# Fitting a Helical Minibinder to an ImmA/IrrE Metallo-Endopeptidase

The surface this binder covers lies toward the C-terminal end of the target, an ImmA/IrrE family metallo-endopeptidase from Glutamicibacter. It is a largely nonpolar patch formed by helices and neighboring loops. The binder, 70 residues long, lays two helices across it.

Target sequence: MATTKLRTNLEQVAQRLGVRVRTAPTPGDLWGIYDKRYKLITIKPGLGRAQYRSTLAHELGHAYYGHTGHHPKTERLADKWAAGKLLNFDDVLHHAKGTIDTGDLAAQLEVMPWVLETYVRTLNAGQVVEMMNELTEIYA

Starting binder: RRKKKREEDEERRDELRQLIDLFIENMEDKLEEVEEEREEEDEEEDEEAEEKIEELIEAIDALRRLRERL

All structures and changes in binding described here are computed, not measured. Each candidate makes one swap in the template, meaning the best design so far. Residues numbered up to 70 belong to the binder, and those from 100 upward belong to the target.

## 1. Ala59Val

Ala59, in the binder's second helix, rests against the target's Ala125. Of the two, the template and the Ala59Val candidate, the better predicted binder is the template, so it stays.

Valine meets Val129 instead of Ala125, while binder Ala62 loses Val129 and Leu16 loses Leu135. Contacts gained along the first helix do not compensate. The branched side chain probably needs more room than this spot offers and shifts the binder.

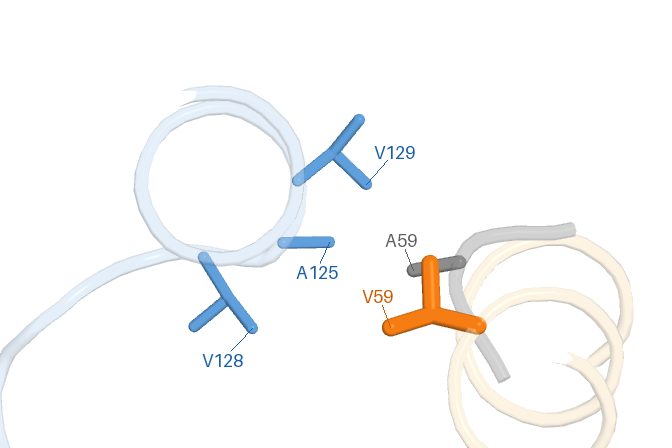
Ala59Val beside Ala125, Val128 and Val129, with the old side chain in gray, the new one in orange and target residues in blue. These views use one predicted model apiece and draw its polar contacts as dashes; the description keeps to bonds found in a majority of the models.

## 2. Leu70Val

Leu70, the binder's last residue, lies just beyond the second helix, against the target's Thr136 and Ala140. On the prediction, I'd call Leu70Val a winner for binding, and it becomes the template.

Valine only grazes those residues. Binder Leu16 also loses Ile100 and Leu135, and Ile20 eases away from Met132, so added contact cannot explain the gain. A shorter side chain may let this end of the binder settle more comfortably.

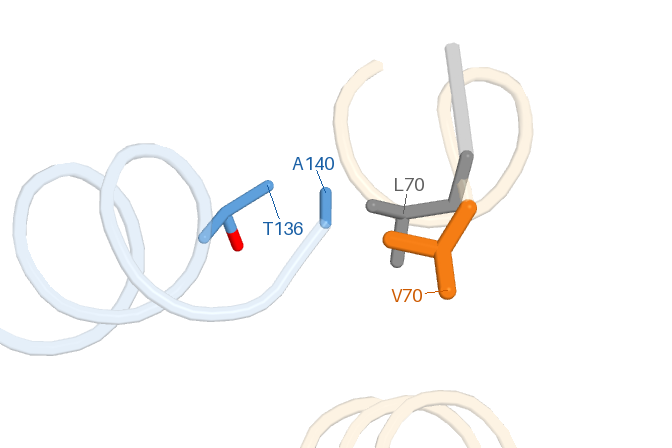
Leu70Val with the target's Thr136 and Ala140.

## 3. Leu66Ser

Leu66, in the second helix, lies across the target's Met132, Asn133 and Thr136. Basically, Leu66Ser leaves predicted binding where it was, and the template stands.

Serine keeps only Met132. Binder Phe23 gains Met131, while Leu19 loses Met132 and Ala62 loses Val129. Leucine's longer reach appears dispensable, or its loss is offset by the space freed.

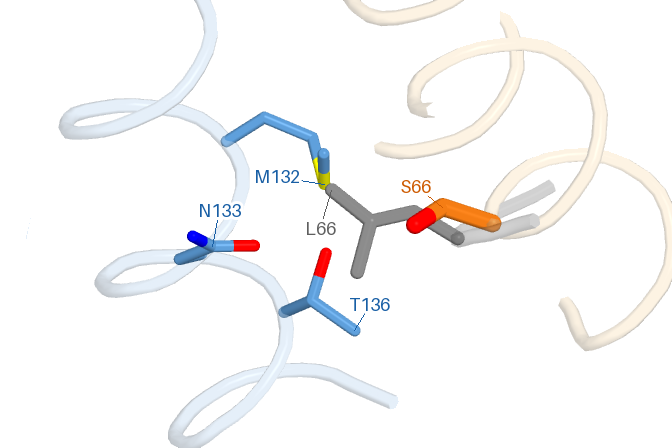
Leu66Ser with the target's Met132, Asn133 and Thr136.

## 4. Ile20Trp

Ile20, in the first helix, just brushes the target's Met132 and Thr136. Built from the template, the Ile20Trp candidate is predicted to be a far weaker binder and is dropped.

Tryptophan presses against both residues, and binder Leu16 trades Thr136 for Ile100. The large indole ring probably crowds the space over the target's helix. A light contact does not necessarily mark a cavity waiting to be filled.

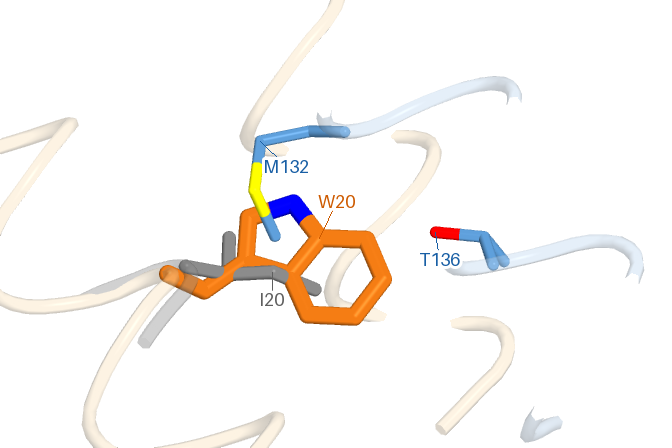
Ile20Trp with the target's Met132 and Thr136.

## 5. Arg13Gln

Arg13, in the first helix, makes only glancing contact with the target's Tyr139 and Ala140. The predicted outcome of Arg13Gln is essentially no change, so arginine remains.

Glutamine forms a hydrogen bond to the backbone of Tyr139. At the rim of an interface, such a bond may be worth little more than the bonds to water it replaces.

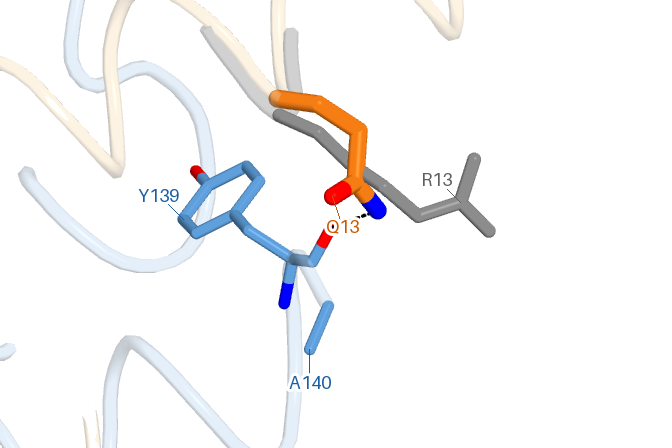
Arg13Gln with the target's Tyr139 and Ala140.

## 6. Glu39Ala

Glu39, in the first helix, has no lasting contact with the target. Between the template and the Glu39Ala candidate, the prediction favors neither, and the template is kept.

Alanine does not reach the target either. Both residues suit a helix, and removing one distant charge presumably leaves the interface undisturbed.

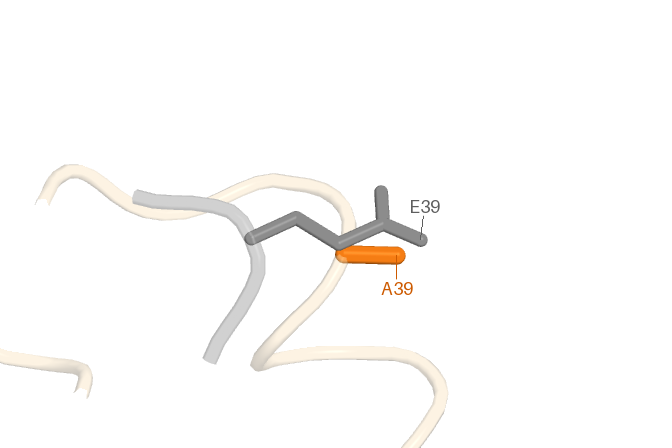
Glu39Ala, with no target residue near enough to be drawn.

## 7. Lys30Arg

Lys30, in the first helix, hydrogen-bonds to the backbone of the target's Arg121 and Leu123. I'd call Lys30Arg neutral for predicted binding, so lysine stays.

Arginine bonds to the same residues. Backbone carbonyls can accept hydrogen bonds from either long, positively charged side chain, which likely makes the two interchangeable here.

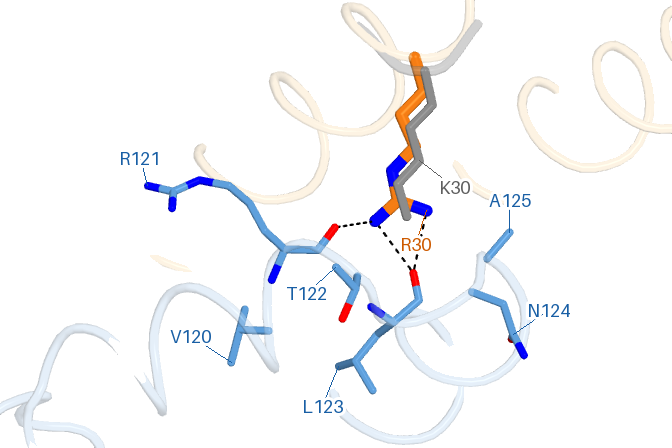
Lys30Arg beside the target's Val120 to Ala125, including Arg121 and Leu123.

## 8. Glu7Gly

Glu7, early in the first helix, stays clear of the target. In effect, Glu7Gly moves computed binding neither up nor down, and it is not carried forward.

Glycine makes no steady contact either. It tends to loosen helices, but any fraying here may be too remote from the interface to matter.

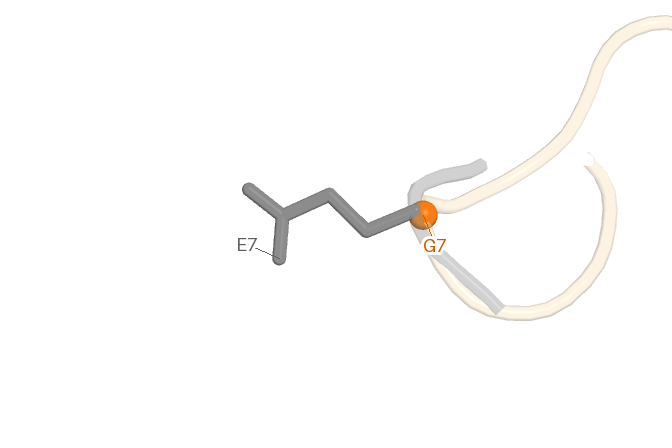
Glu7Gly, with no target residue within drawing range.

## 9. Leu16His

Leu16, in the first helix, nestles against the target's Thr136, Tyr139 and Ala140. The Leu16His candidate is modelled as a much weaker binder than the template it comes from, and is discarded.

Histidine keeps Thr136 and Tyr139, even hydrogen-bonding to the threonine, but loses Ala140. Shielding a polar ring from water in such nonpolar surroundings probably costs more than the bond repays.

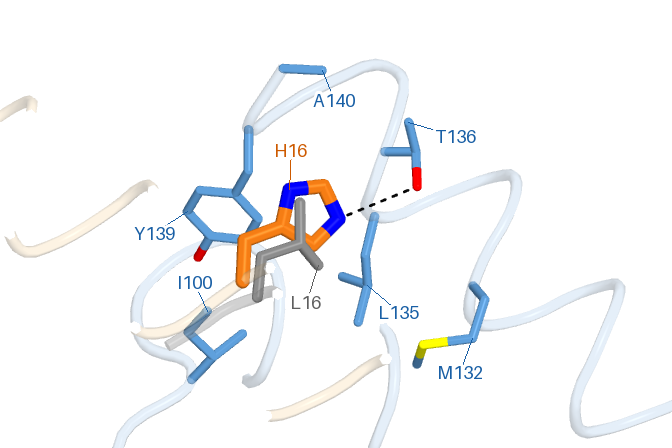
Leu16His among the target's Ile100, Met132, Leu135, Thr136, Tyr139 and Ala140.

## 10. Leu66Tyr

This swap puts an aromatic ring where Leu66 meets the target's Met132, Asn133 and Thr136. The computed outcome for engagement of the target is a loss, and the template is retained.

Tyrosine keeps Met132 and hydrogen-bonds to Asn133, but both it and binder Leu16 lose Thr136, although the first helix gains contacts elsewhere. Since serine is tolerated at this position, bulk is a likelier culprit than the hydroxyl group.

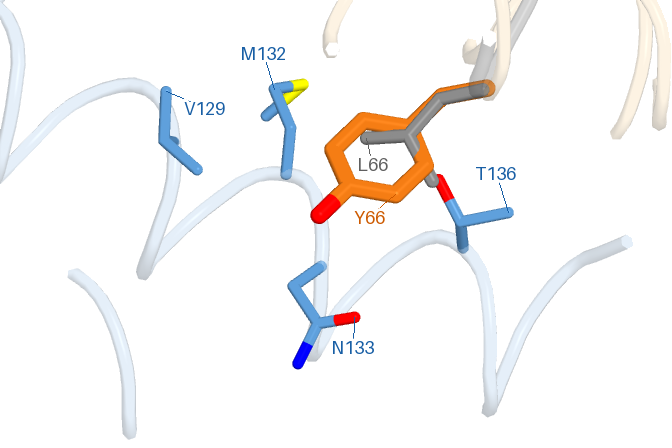
Leu66Tyr with the target's Val129, Met132, Asn133 and Thr136.

## 11. Leu16Val

Here Leu16, which touches the target's Thr136, Tyr139 and Ala140, gives way to a shorter nonpolar residue. Of template and candidate, the template is expected to bind better, so leucine stays.

Valine holds Thr136 and Tyr139 but not Ala140, which binder Val70 now contacts more fully. The loss is milder than with histidine, suggesting that nonpolar character helps but that the side chain also needs enough reach.

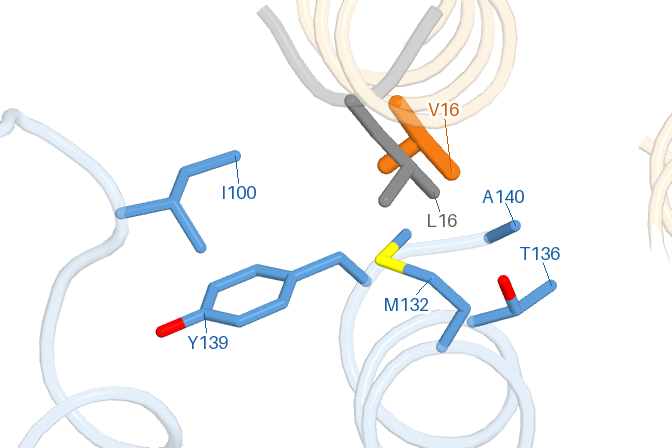
Leu16Val among the target's Ile100, Met132, Thr136, Tyr139 and Ala140.

## 12. Leu63Phe

Leu63, in the second helix, sits against the target's Val128 and Met132 at the center of the patch. I'd call Leu63Phe a heavy loser for predicted binding, and it is set aside.

The candidate cannot be placed on the target with any certainty, so there are no new contacts to interpret. One possibility is that a rigid ring does not fit the space leucine occupies.

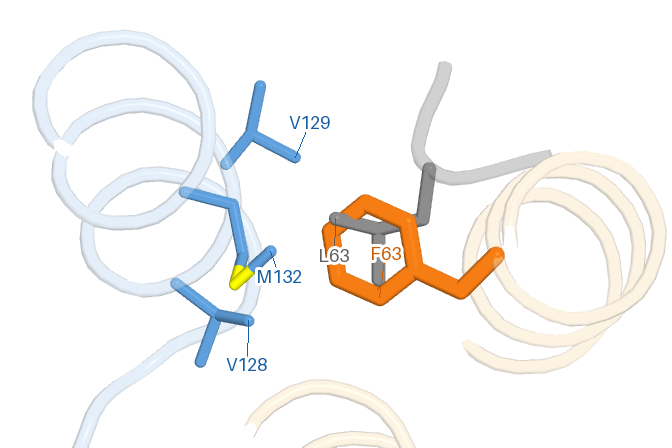
Leu63Phe with the target's Val128, Val129 and Met132.

## 13. Glu15Asp

Glu15, in the first helix, leans on the target's Ile100, with its negative charge close to that of Asp101. Basically, Glu15Asp pushes predicted binding nowhere, leaving the template unchanged.

The shorter aspartate still touches Ile100 and no longer comes close to Asp101. That repulsion may be weak to begin with, as is common where water screens the charges.

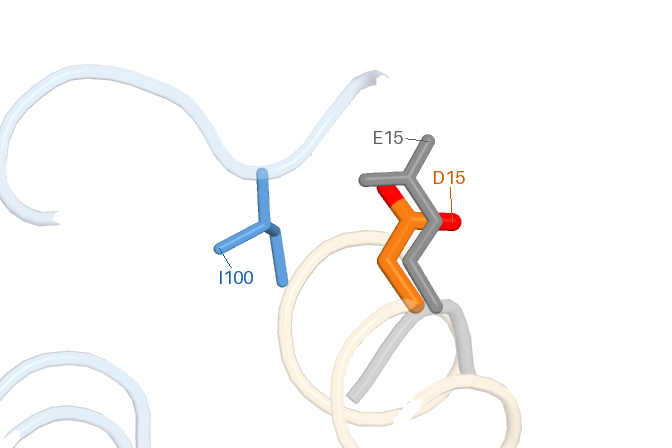
Glu15Asp with the target's Ile100.

## 14. Val70Tyr

Val70, at the binder's tip, skims the target's Thr136 and Ala140. Compared with its template, the Val70Tyr candidate is predicted to bind far more weakly, so valine stays.

Tyrosine makes fuller contact with both residues, while binder Leu66 loses Asn133. The predicted order here is valine, then leucine, then tyrosine, which suggests that bulk at this position hinders the seating of the binder.

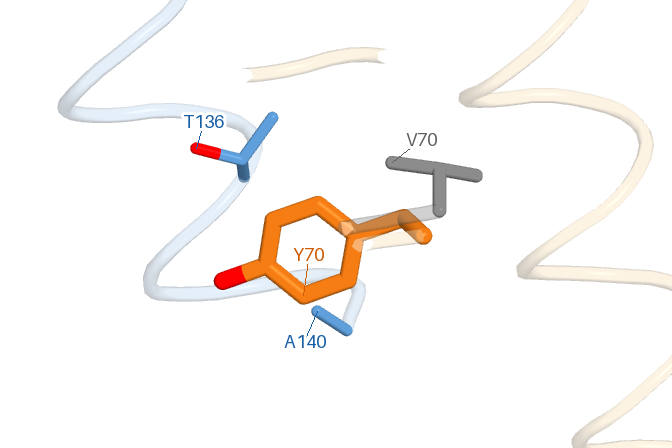
Val70Tyr with the target's Thr136 and Ala140.

## 15. Glu15Val

This swap removes the charge of Glu15, which touches the target's Ile100 and lies near Asp101. The modelled outcome is no appreciable change, and glutamate is kept.

Valine retains Ile100. Binder Leu16 gains Leu135, while Lys30 loses its hydrogen bond to Leu123. With glutamate, aspartate and valine all faring alike, the charge here seems to matter little.

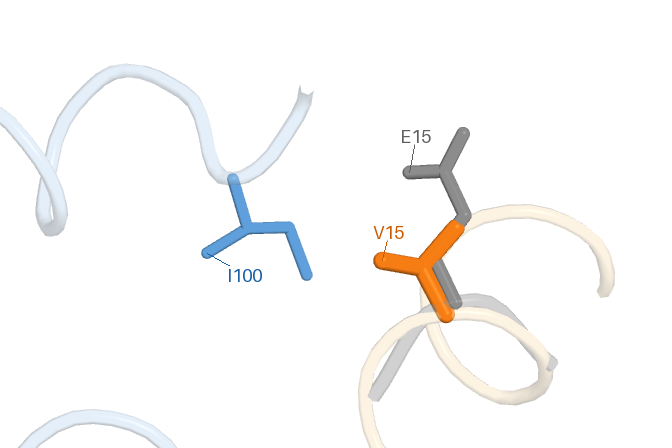
Glu15Val with the target's Ile100.

## 16. Leu16Phe

A larger nonpolar side chain now replaces Leu16 against the target's Thr136, Tyr139 and Ala140. Of the template and the Leu16Phe candidate, neither is the better predicted binder, so the template stands.

Phenylalanine keeps Thr136 and Tyr139, gives up Ala140 and extends to Ile100, Met132 and Leu135. Binder Ile20 and Val70 also close on Met132 and Ala140, respectively. Taken with histidine and valine, this suggests a site that needs a nonpolar residue of about leucine's size but pays nothing extra for a larger one.

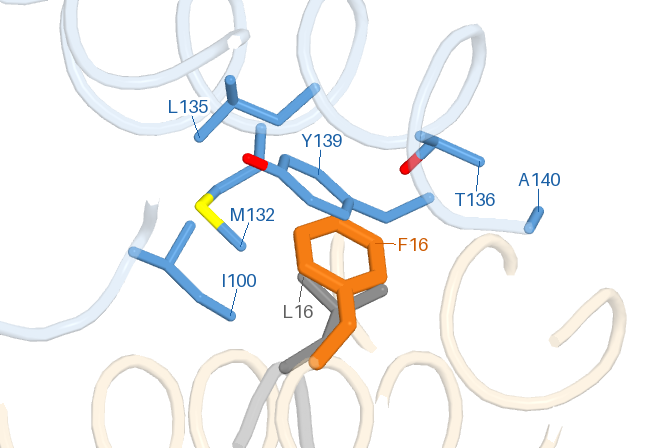
Leu16Phe among the target's Ile100, Met132, Leu135, Thr136, Tyr139 and Ala140.

## 17. Arg13Lys

This swap keeps the positive charge of Arg13, which lies at the fringe of the target's Tyr139 and Ala140. Going by the prediction, I'd call Arg13Lys neutral, and it is not adopted.

Lysine rests against Ala140. As with glutamine, a new contact brings no evident benefit, probably because this position remains largely exposed to water.

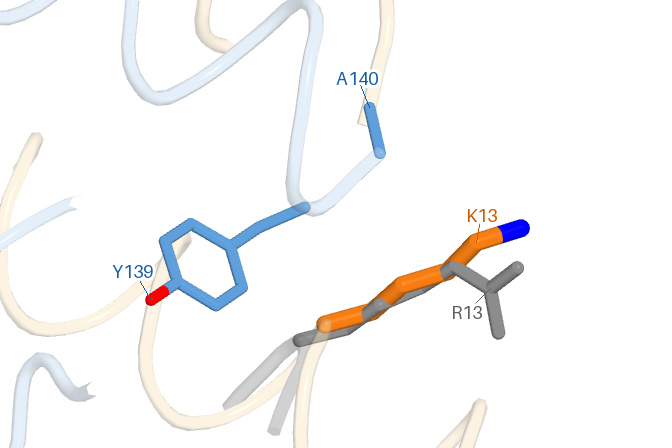
Arg13Lys with the target's Tyr139 and Ala140.

## 18. Leu66Ala

Here Leu66, spanning the target's Met132, Asn133 and Thr136, is trimmed to a methyl group. Basically, Leu66Ala pushes predicted binding upward, and the candidate becomes the template.

Alanine touches only Met132. Along the first helix, Leu16 gains Ile100, Ile20 gains Met132 and Phe23 gains Met131, while Leu19 loses Met132. In the second, Ala62 loses Val129. A small side chain may let the helices settle better, which fits the loss with tyrosine. Serine is small too, but its polarity and weaker preference for helices could cancel that advantage.

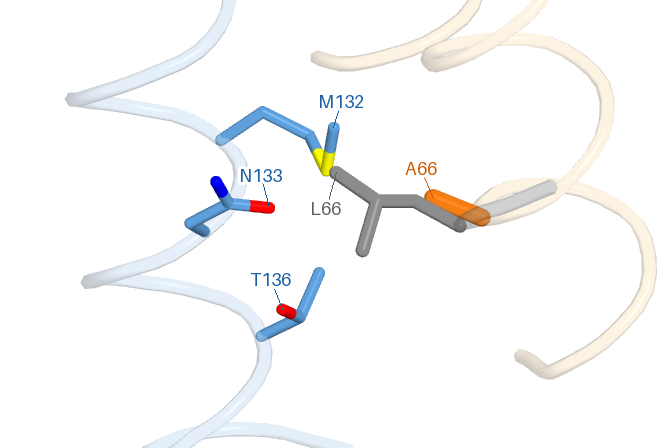
Leu66Ala with the target's Met132, Asn133 and Thr136.

## The resulting design

The best design carries two swaps, Leu70Val and Leu66Ala. It is predicted to bind far better than the starting binder, and its interface is modelled with confidence.

Final binder: RRKKKREEDEERRDELRQLIDLFIENMEDKLEEVEEEREEEDEEEDEEAEEKIEELIEAIDALRRARERV

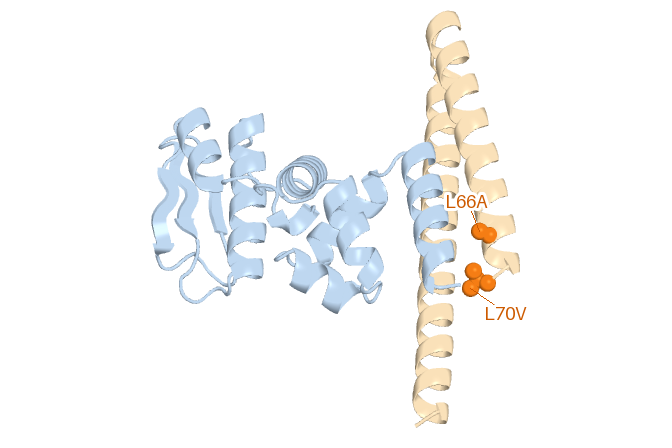
The whole final complex, with the target in pale blue, the binder in pale orange and the side chains that differ from the start as orange spheres.

## What this target asks of a binder

The predictions favor a nonpolar face centered on the target's Val128 and Met132. Binder Ile20, Phe23, Met27 and Leu63 supply it, although Phe23 and Met27 are never varied here. Isoleucine at 20 and leucine at 63 fare far better than the larger aromatic residues tried in their place. Position 16 extends this face toward the target's Leu135, Thr136 and Tyr139, and is best served by leucine or phenylalanine rather than short valine or polar histidine.

Around Leu63, the predictions favor small side chains: alanine at 59, alanine at 66 and valine at 70. At the rim, lysine or arginine at 30 can hydrogen-bond to the target's backbone. Positions 13 and 15 tolerate every swap tried, as do the remote positions 7 and 39.

The main things to avoid are aromatic bulk at 20, 63, 66 and 70, and a polar ring at 16. An extra contact or hydrogen bond is a poor guide on this surface, where both predicted gains come from making a side chain smaller.